# Mutations in an antibody Fv against an Actinomycetes polyketide cyclase/dehydrase/lipid transport protein

The target is a polyketide cyclase/dehydrase/lipid transport protein from Actinomycetes, possibly one domain of it: MRSVVVCGPRGDEDVWDRYVRPARWPEWSPQIRSVDYPAETLAASTSGIVHGPAGLRVEFEVLDVVEQAAVRSWSWSVSAAGLRMHLRHTVEAAGTGTKTGLTVSGFAPAVLGYLPIARLALHRLVS

The starting binder is an antibody Fv, with VH and VL each numbered sequentially from its first residue: VH: EVQLQQSGAELVKPGASVKLSCTASGFTDKSYQIHWVKQRPEQGLEWIGRISLLFGIIRYDPKFQGKATITADTSSNSAYLQVSSLTSEDTAVYYCARLDIKTNAMDYWGQGTSVTVSS VL: DIQMTQTTSSLSASLGDRVTISCRASQDISKLLNWYQQKPDGTVKLLIYYASKLQSGVPSRFSGSGSGTDYSLTISNLEQEDVATYFCQQGYNKVVTFGGGTKLEIK

Predicted complex (target, then binder):
Amino acid sequence: MRSVVVCGPRGDEDVWDRYVRPARWPEWSPQIRSVDYPAETLAASTSGIVHGPAGLRVEFEVLDVVEQAAVRSWSWSVSAAGLRMHLRHTVEAAGTGTKTGLTVSGFAPAVLGYLPIARLALHRLVS
Amino acid sequence: EVQLQQSGAELVKPGASVKLSCTASGFTDKSYQIHWVKQRPEQGLEWIGRISLLFGIIRYDPKFQGKATITADTSSNSAYLQVSSLTSEDTAVYYCARLDIKTNAMDYWGQGTSVTVSS
Amino acid sequence: DIQMTQTTSSLSASLGDRVTISCRASQDISKLLNWYQQKPDGTVKLLIYYASKLQSGVPSRFSGSGSGTDYSLTISNLEQEDVATYFCQQGYNKVVTFGGGTKLEIK
């Protein structure tokens, strides 16, 4: 299990919107080209597919989305080529900007390989 | 050809258990869910539960918790539904259905298995 | 649990008619609603997903609409093959529920 915290100037309502609208994921995540997902916003117990560079295909299932709290959060399970990870994202206000958290667990090589990409993506998310 | 083949009709006594099978063929990956749905004679559809083969997540409607057991065997592309302590209320057609993760809808259904519980 | 209500249990219409089948959820389900057709022989087919998106291979005379708690399935230019029972189904929470069904007959 590994955790990352990133702070930035972008307002927390927009950061949250960037998270819960999969169509917006390519705006801030460098590994995401498109997302197959039927809904505009994430709902618990729904599934989809992330498409990345070089034919990367990541299946996912949304586990929880908690919007009615001071710290908003969502979690999901992902799989690429059978390598599974569980991710939990948090968003809270920090002054006029945002403090984001990410906790990643799962197959250790996949987690360790993902962390540098995750830090870059979170920096872009809150900038 | 994509299809879900279900096991044949069952005539069973009250108090027994039955295990129904659902075998997928023609699917190129295993990233789908198998759902089980009950339909009593001249009644509507009632969701029992599902299994996600990719993530190993099993969920039940609380009404079926302890009554139904869902399992799967990925090596044979099969899912199973066991219904225990059978009563006349369990007389129904039982469907399996694949949930497509792109649409989040049950896009392929098996032909149904008729279970009759009679004394 | 989210209750799904189809207030019309049976409906009779003529060939070529436009019919609308209603479905109401007990809470907002954010368009995570699917429509299924069950033929008299028991075969079940997906028609519409995410309230309004037409499943591949389904004739364009089928359409869906709605948001929040209120949804509908519309069949335009009714054909004999449309004799079936139609179910809505919510996928918003961890427990899936179906509407009670609407049986469509040709008079």

Every structure and every binding effect described here is computed, not measured, and experiments could turn out differently.

1. Is the effect of VH S31Y, in CDR-H1, on affinity positive, negative, or null? Negative, and by a wide margin in the prediction, so the starting design stays the running best. Ser31 rests against the target's Glu59. Tyr31 keeps that contact and adds one with the target's Arg57, while VH Ser52 gains a hydrogen bond to Glu61. On paper the interface grows, so these contacts do not explain the loss. One possible reason is that the much larger side chain is poorly accommodated here.

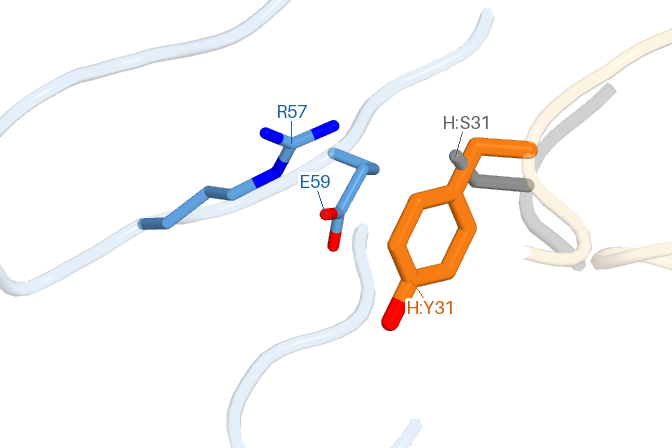
VH S31Y, with the old side chain in gray, the new one in orange and the target's Arg57 and Glu59 in blue. Throughout, dashed lines are the polar contacts of just the one model drawn; the description keeps to bonds found in a majority of the models.

2. I'm curious whether VH F55T in CDR-H2 plus VL K94Y in CDR-L3 leaves the target bound more firmly than the running best does. No, far less firmly, according to the model, and the running best is unchanged. Phe55 lies across the target's Phe60, Glu61, Ser77, Val78 and Ser79, whereas Thr55 has no position the model can settle on. VL Lys94 forms a salt bridge with the target's Asp64, and its tyrosine replacement is equally unsettled. Swapping a large nonpolar ring for a small polar side chain probably costs contact at position 55, but the two mutations come together and their shares cannot be separated.

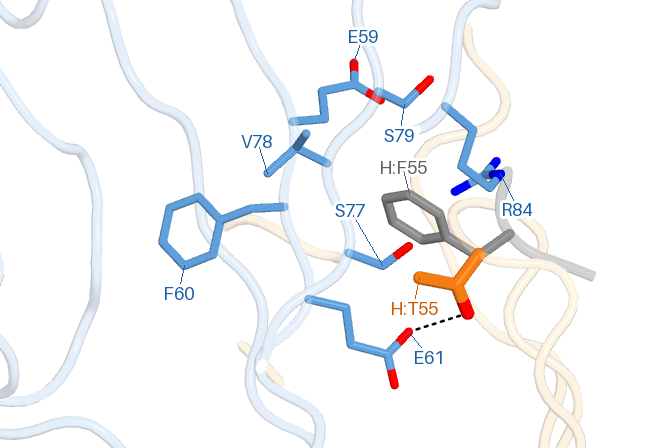
VH F55T beside the target's Glu59, Phe60, Glu61, Ser77, Val78, Ser79 and Arg84.

3. Say we engineered VH Q33H in CDR-H1 plus VH D100N in CDR-H3 into the binder. Gain, loss, or no real change in binding? A gain, the model predicts, and this candidate becomes the running best. Gln33 only grazes the target's Ser47 and Glu61, while His33 forms a hydrogen bond to Ser47. Residue 100 has no steady contact with the target either before or after. Nearby, VH Ser52 now hydrogen-bonds to Glu61, Phe55 reaches Glu59 and Ile57 rests against Glu61. In exchange, Ser31 and Ile101 stop resting against Glu59, and Leu54 leaves Ser79. The new polar contact at Ser47 may help, though the pair is never split.

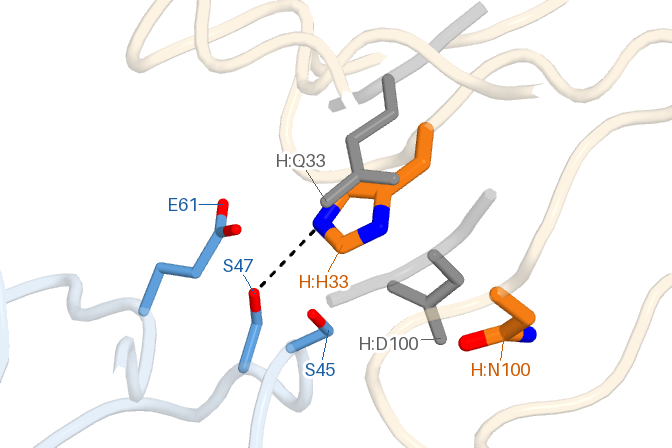
VH Q33H and D100N, with the target's Ser45, Ser47 and Glu61.

4. Does the binder bind the target better with VH N104L in CDR-H3 plus VL S30V in CDR-L1? No, it is predicted to bind far worse, and the running best stays. Asn104 sits against the target's Pro38. Leu104 does too, and it also touches Thr46. VL Ser30 makes only slight contact with the target's Thr41, which Val30 gives up. The contacts alone do not account for so large a drop. Both mutations replace a polar side chain with a nonpolar one, which may suit these positions poorly, but neither is tested alone.

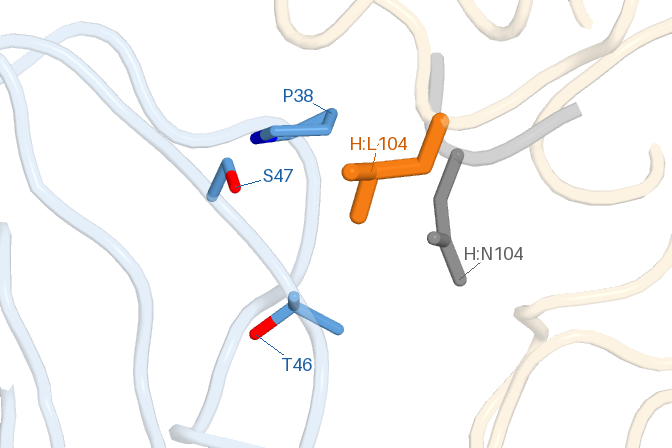
VH N104L near the target's Pro38, Thr46 and Ser47.

5. Is the effect of VH S31Y on affinity positive, negative, or null, now that His33 and Asn100 are in place? Null, or close to it, by the model's estimate, so the candidate is not carried forward. Ser31 in this background hydrogen-bonds to the target's Glu59. Tyr31 exchanges that bond for one to Arg57 and rests against Ile49, Arg57 and Glu59. The broader contact and the lost bond may roughly cancel. The same mutation is predicted to be strongly harmful in the starting design, so its effect depends on the residues around it.

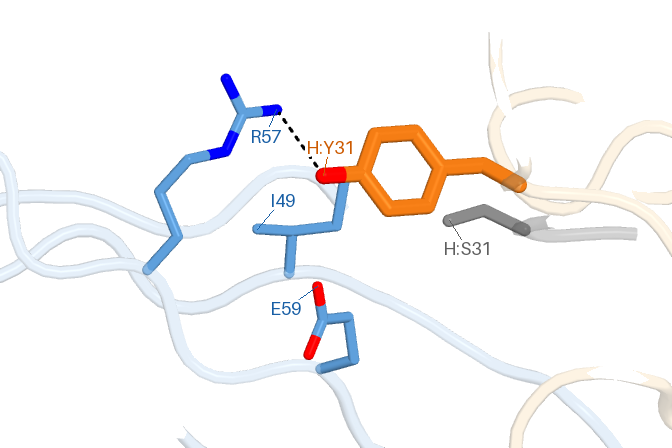
VH S31Y in the updated background, with the target's Ile49, Arg57 and Glu59.

6. Would VH S52D, in CDR-H2, leave the target bound more firmly than the running best does? No, far less firmly, the prediction says, and the running best holds. Ser52 hydrogen-bonds to the target's Glu61. Asp52 puts a negative charge close to that negatively charged glutamate, and the hydrogen bond is gone. VH Ile57 also loses its contact with Glu61. Repulsion between like charges is the likely reason, and this mutation is tested by itself, so the loss belongs to it.

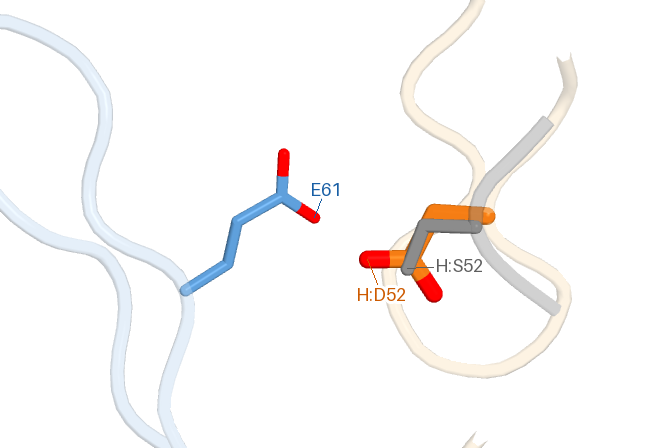
VH S52D facing the target's Glu61.

7. Suppose VH K102F in CDR-H3 and VL K94T in CDR-L3 are built in together. Gain, loss, or no real change in binding? A gain, as modelled, and the pair is carried forward in a new running best. Lys102 makes only light contact with the target's Asp36, Pro38 and Ile49, while Phe102 settles against Asp36 and Ile49. VL Lys94 gives up its salt bridge with Asp64 and its contact with Ala44; Thr94 instead touches Ser45 and hydrogen-bonds to it. VH Ser31 loses its hydrogen bond to Glu59. A nonpolar ring beside Ile49 plausibly helps, but the gain belongs to the pair.

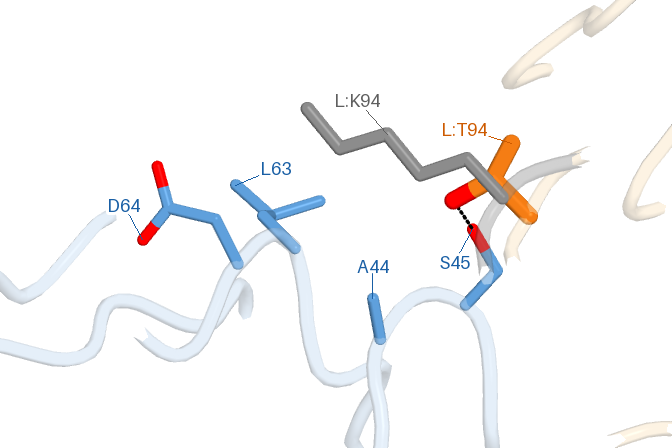
VL K94T with the target's Ala44, Ser45, Leu63 and Asp64.

8. Does the binder bind the target better with VH S31Y once Phe102 and VL Thr94 are present? Yes, better, in the model's ranking, and this candidate becomes the running best. Ser31 here hydrogen-bonds to the target's Arg57. Tyr31 keeps that bond, adds another to Glu59, and rests against Ile49 and Glu59. Next to it, VH Lys30 gains a salt bridge with Glu59. A tyrosine can combine ring contact with hydrogen bonding, which probably accounts for the gain. The same mutation is predicted to do harm in one background, nothing in another and good in this one.

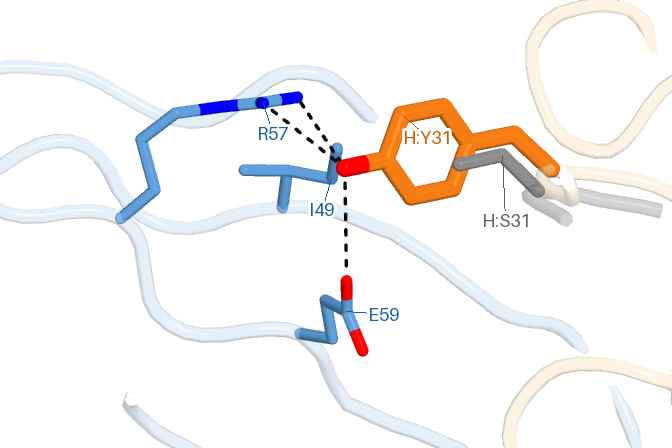
VH S31Y in the background with Phe102, near the target's Ile49, Arg57 and Glu59.

9. Is the effect of VH H33I in CDR-H1 plus VH T103N in CDR-H3 on affinity positive, negative, or null? Negative, and strongly so in the prediction; the running best stays. His33 hydrogen-bonds to the target's Ser47, but Ile33 merely grazes Ser47 and Glu61. Residue 103 has slight contact with Pro38 either way. Around them, Tyr31 shifts its contacts from Ile49 and Arg57 to Ser47, Lys30 loses its salt bridge with Glu59, and VH Asp29 forms one with Arg57. Isoleucine's side chain cannot hydrogen-bond, which may be part of the cost, though T103N is not ruled out.

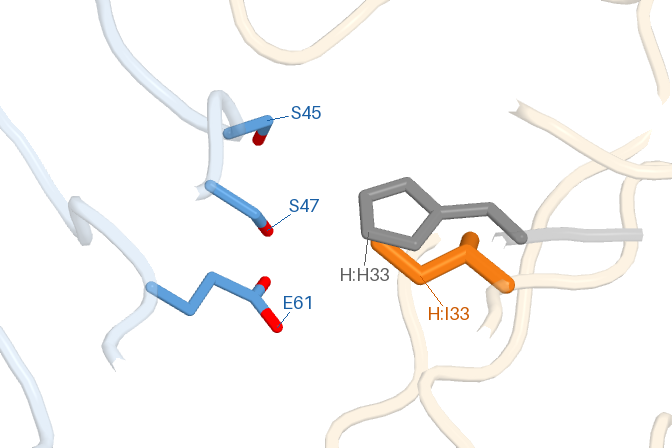
VH H33I with the target's Ser45, Ser47 and Glu61.

10. Would VH F55Y plus VH R59K, both in CDR-H2, hold the target more firmly than the running best does? No, much less firmly, the model expects, so neither is kept. Phe55 lies against the target's Glu59, Phe60, Glu61, Ser77, Val78, Ser79 and Arg84. Tyr55 loses Ser77 and Val78, although its side chain gains a hydrogen bond to the backbone of Phe60. Arg59 has slight contact with Ser45 and Leu63, and Lys59 has none that is steady. VH Arg50 also loses its hydrogen bond to the backbone of Ser45. Tyrosine's added polar group may fit this site badly, but the mutations are not separated.

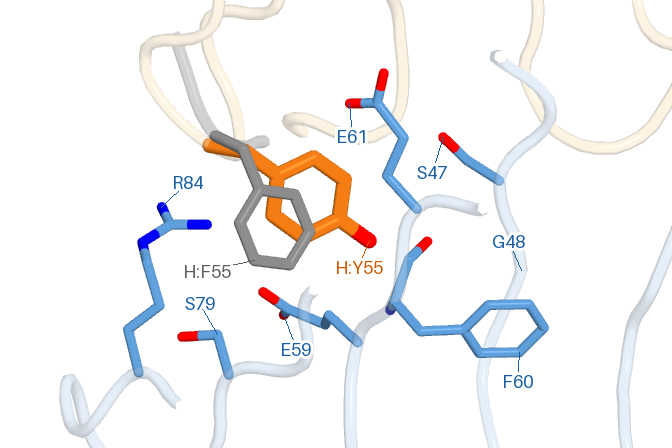
VH F55Y near the target's Ser47, Gly48, Glu59, Phe60, Glu61, Ser79 and Arg84.

11. Picture VH F55L in CDR-H2 and VH F102K in CDR-H3 in one candidate. Is that a gain, a loss, or no real change in binding? A loss, by prediction, and the running best remains. Leu55 still touches the target's Phe60, Glu61, Ser77 and Arg84, but no longer Glu59, Val78 or Ser79. Lys102 trades Phe102's contacts with Asp36 and Ile49 for a salt bridge with Asp36. Tyr31 and Ser52 lose their hydrogen bonds to Glu59 and Glu61, while VH Arg59 gains a salt bridge with Glu61. The smaller side chain at 55 probably covers less of the target, and the new salt bridges do not make up the difference.

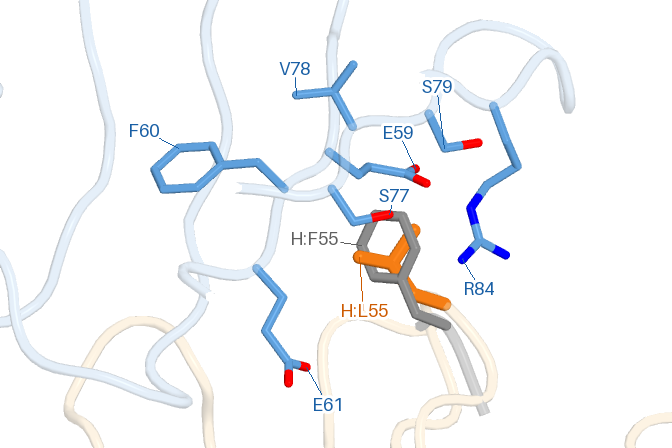
VH F55L with the target's Glu59, Phe60, Glu61, Ser77, Val78, Ser79 and Arg84.

12. Does the binder bind better with VH Y31S in CDR-H1 plus VL L32F in CDR-L1? No, far worse, the model predicts, and the candidate is set aside. Tyr31 contacts the target's Ile49 and Glu59 and hydrogen-bonds to Arg57 and Glu59; Ser31 keeps only the bond to Glu59. The Lys30 salt bridge with Glu59 disappears too. VL Leu32 rests against Ala39, and Phe32 widens that to Ala43 and Thr46. Losing the tyrosine's ring and one of its hydrogen bonds likely hurts, but the part played by L32F is unknown.

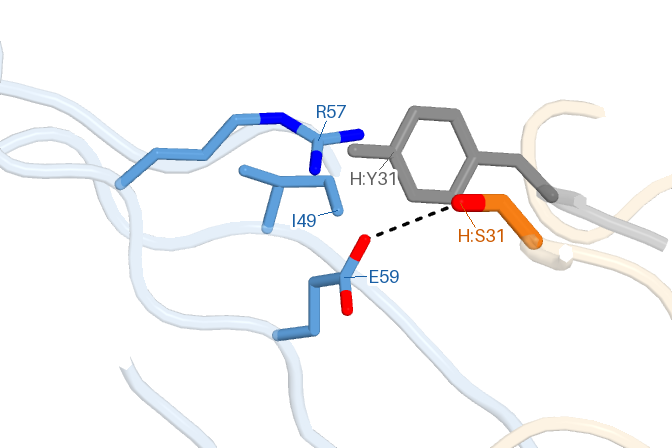
VH Y31S beside the target's Ile49, Arg57 and Glu59.

13. Is the effect of VH N104H, in CDR-H3, on affinity positive, negative, or null? Null, or nearly so, in the prediction, and the running best is kept. Asn104 sits against the target's Pro38. His104 does the same and adds Thr46, while VH Arg50 gains a hydrogen bond to Ser45. These extra contacts bring no predicted benefit. Histidine, like asparagine, is polar, which may be why the position tolerates it.

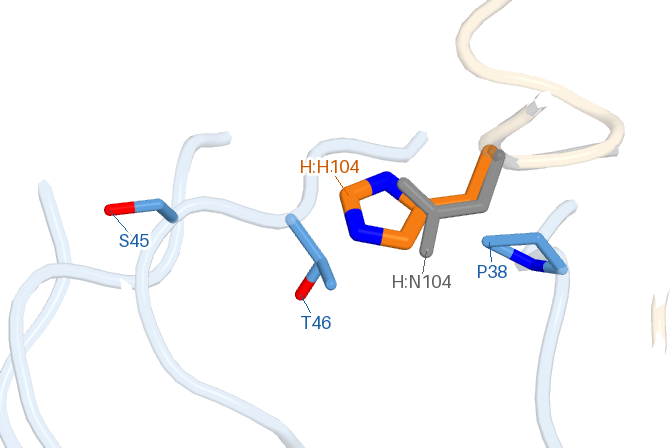
VH N104H with the target's Pro38, Ser45 and Thr46.

14. Do VH I57K in CDR-H2 and VH N104V in CDR-H3 together leave the target bound more firmly than the running best does? No, far less firmly, on the model's reckoning, and the running best stands. Ile57 rests against the target's Glu61, and Asn104 against Pro38. Neither Lys57 nor Val104 is placed reliably, so no replacement contacts can be described. A lysine might be expected to suit a nearby glutamate, yet no such pairing is seen. The losses at both positions may matter, and their shares remain unknown.

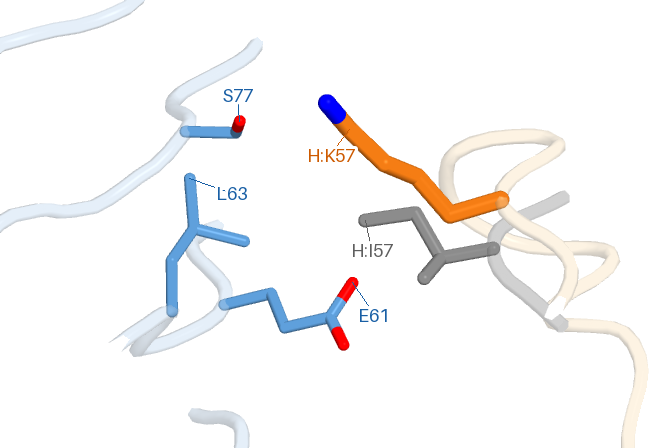
VH I57K near the target's Glu61, Leu63 and Ser77.

15. Say VH I101S, in CDR-H3, goes into the binder. Gain, loss, or no real change in binding? A loss, and a large one as computed, so the running best is unchanged. Ile101 lies against the target's Ser47, while Ser101 has no dependable modelled position. Serine is smaller and more polar, so the likely cost is nonpolar contact. As the only mutation here, it accounts for the whole drop.

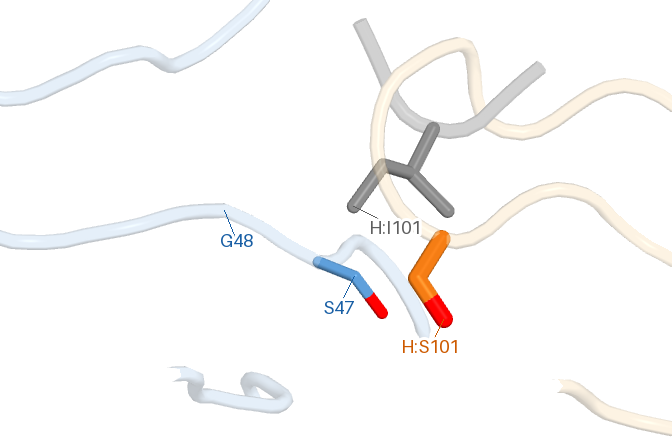
VH I101S with the target's Ser47 and Gly48.

16. Does the binder bind the target better with VH Y31S plus VH H33R, both in CDR-H1? No, it is expected to bind far worse, and the running best stays. Ser31 only grazes the target's Glu59, giving up Tyr31's contacts and hydrogen bonds, and the Lys30 salt bridge with Glu59 goes as well. Arg33 keeps the hydrogen bond to Ser47 and adds a salt bridge with Glu61. That opposite-charge pairing does not rescue the candidate. Loss of the tyrosine is a plausible contributor, but the bulkier, charged arginine may be one too.

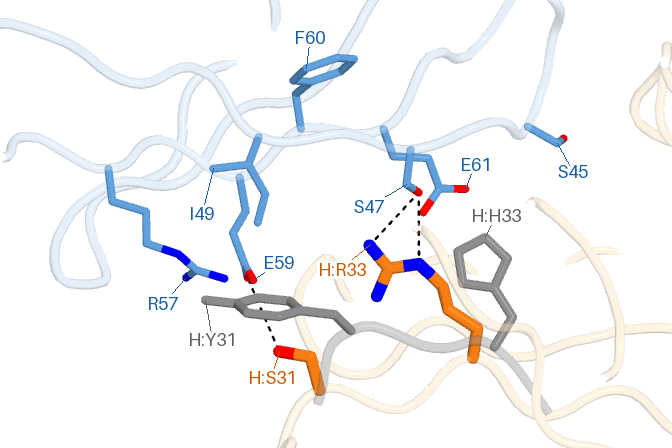
VH Y31S and H33R with the target's Ser45, Ser47, Ile49, Arg57, Glu59, Phe60 and Glu61.

17. Is the effect of VH L54E in CDR-H2 plus VL Y50K in CDR-L2 on affinity positive, negative, or null? Negative, the model says, and the mutations are not carried forward. Leu54 offers a backbone hydrogen bond to the target's Arg84. Glu54 keeps it and adds a salt bridge with Arg84, but also brings a negative charge close to Glu59. VL Tyr50 rests against Ala39 and its side chain hydrogen-bonds to the backbone of Glu40; Lys50 moves both kinds of contact to Pro38. VH Phe55 also loses its contacts with Arg84. Repulsion from Glu59 may offset the new salt bridge, though the VL change could matter as much.

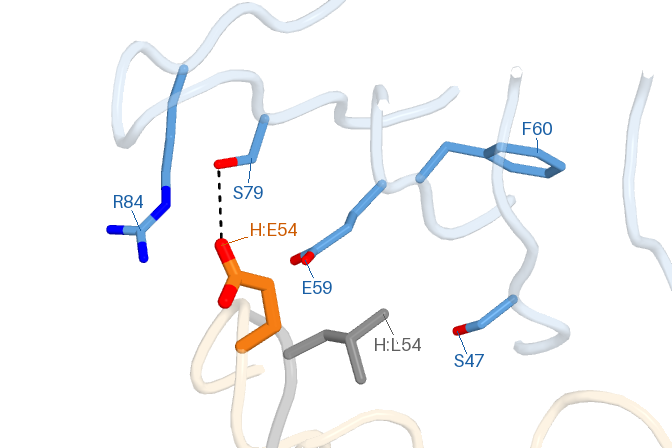
VH L54E near the target's Ser47, Glu59, Phe60, Ser79 and Arg84.

The overall best is the candidate that adds S31Y to the background with Phe102 and VL Thr94. It carries VH S31Y, Q33H, D100N and K102F plus VL K94T, and is predicted to bind far better than the starting design: VH: EVQLQQSGAELVKPGASVKLSCTASGFTDKYYHIHWVKQRPEQGLEWIGRISLLFGIIRYDPKFQGKATITADTSSNSAYLQVSSLTSEDTAVYYCARLNIFTNAMDYWGQGTSVTVSS VL: DIQMTQTTSSLSASLGDRVTISCRASQDISKLLNWYQQKPDGTVKLLIYYASKLQSGVPSRFSGSGSGTDYSLTISNLEQEDVATYFCQQGYNTVVTFGGGTKLEIK

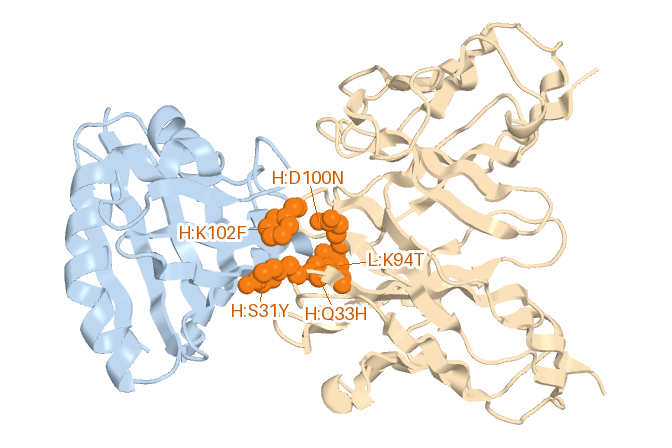
The whole final complex, with the target in pale blue, the binder in pale orange and the side chains that differ from the start as orange spheres.

What does this target want from a binder? The predictions favor a large nonpolar ring at VH 55, spread over the strand residues from Glu59 to Glu61 and from Ser77 to Ser79. Threonine, tyrosine and leucine all accompany losses there, though always with a second mutation. They favor a nonpolar side chain at VH 101, where serine alone is costly, and a small, uncharged, polar one at VH 52, where aspartate alone meets Glu61 and fails.

At VH 33, histidine bonded to Ser47 does best, while isoleucine and arginine appear only in losing pairs. Tyrosine at VH 31 suits Ile49, Arg57 and Glu59, but only once the surrounding residues are right. Phenylalanine at VH 102 and threonine at VL 94 succeed together, so their separate worth is open. At VH 104, polar asparagine and histidine score alike, and the nonpolar replacements occur only in losing pairs.

The target's Glu59 and Glu61 make added negative charge nearby a risk. Positive charge is no sure remedy: VH Arg50 forms a salt bridge with Glu61 in the final model, yet new lysines or arginines at VH 33, 57 and 102 all come with predicted losses. A new salt bridge or a wider contact is therefore a poor reason, taken alone, to give up a side chain that already fits.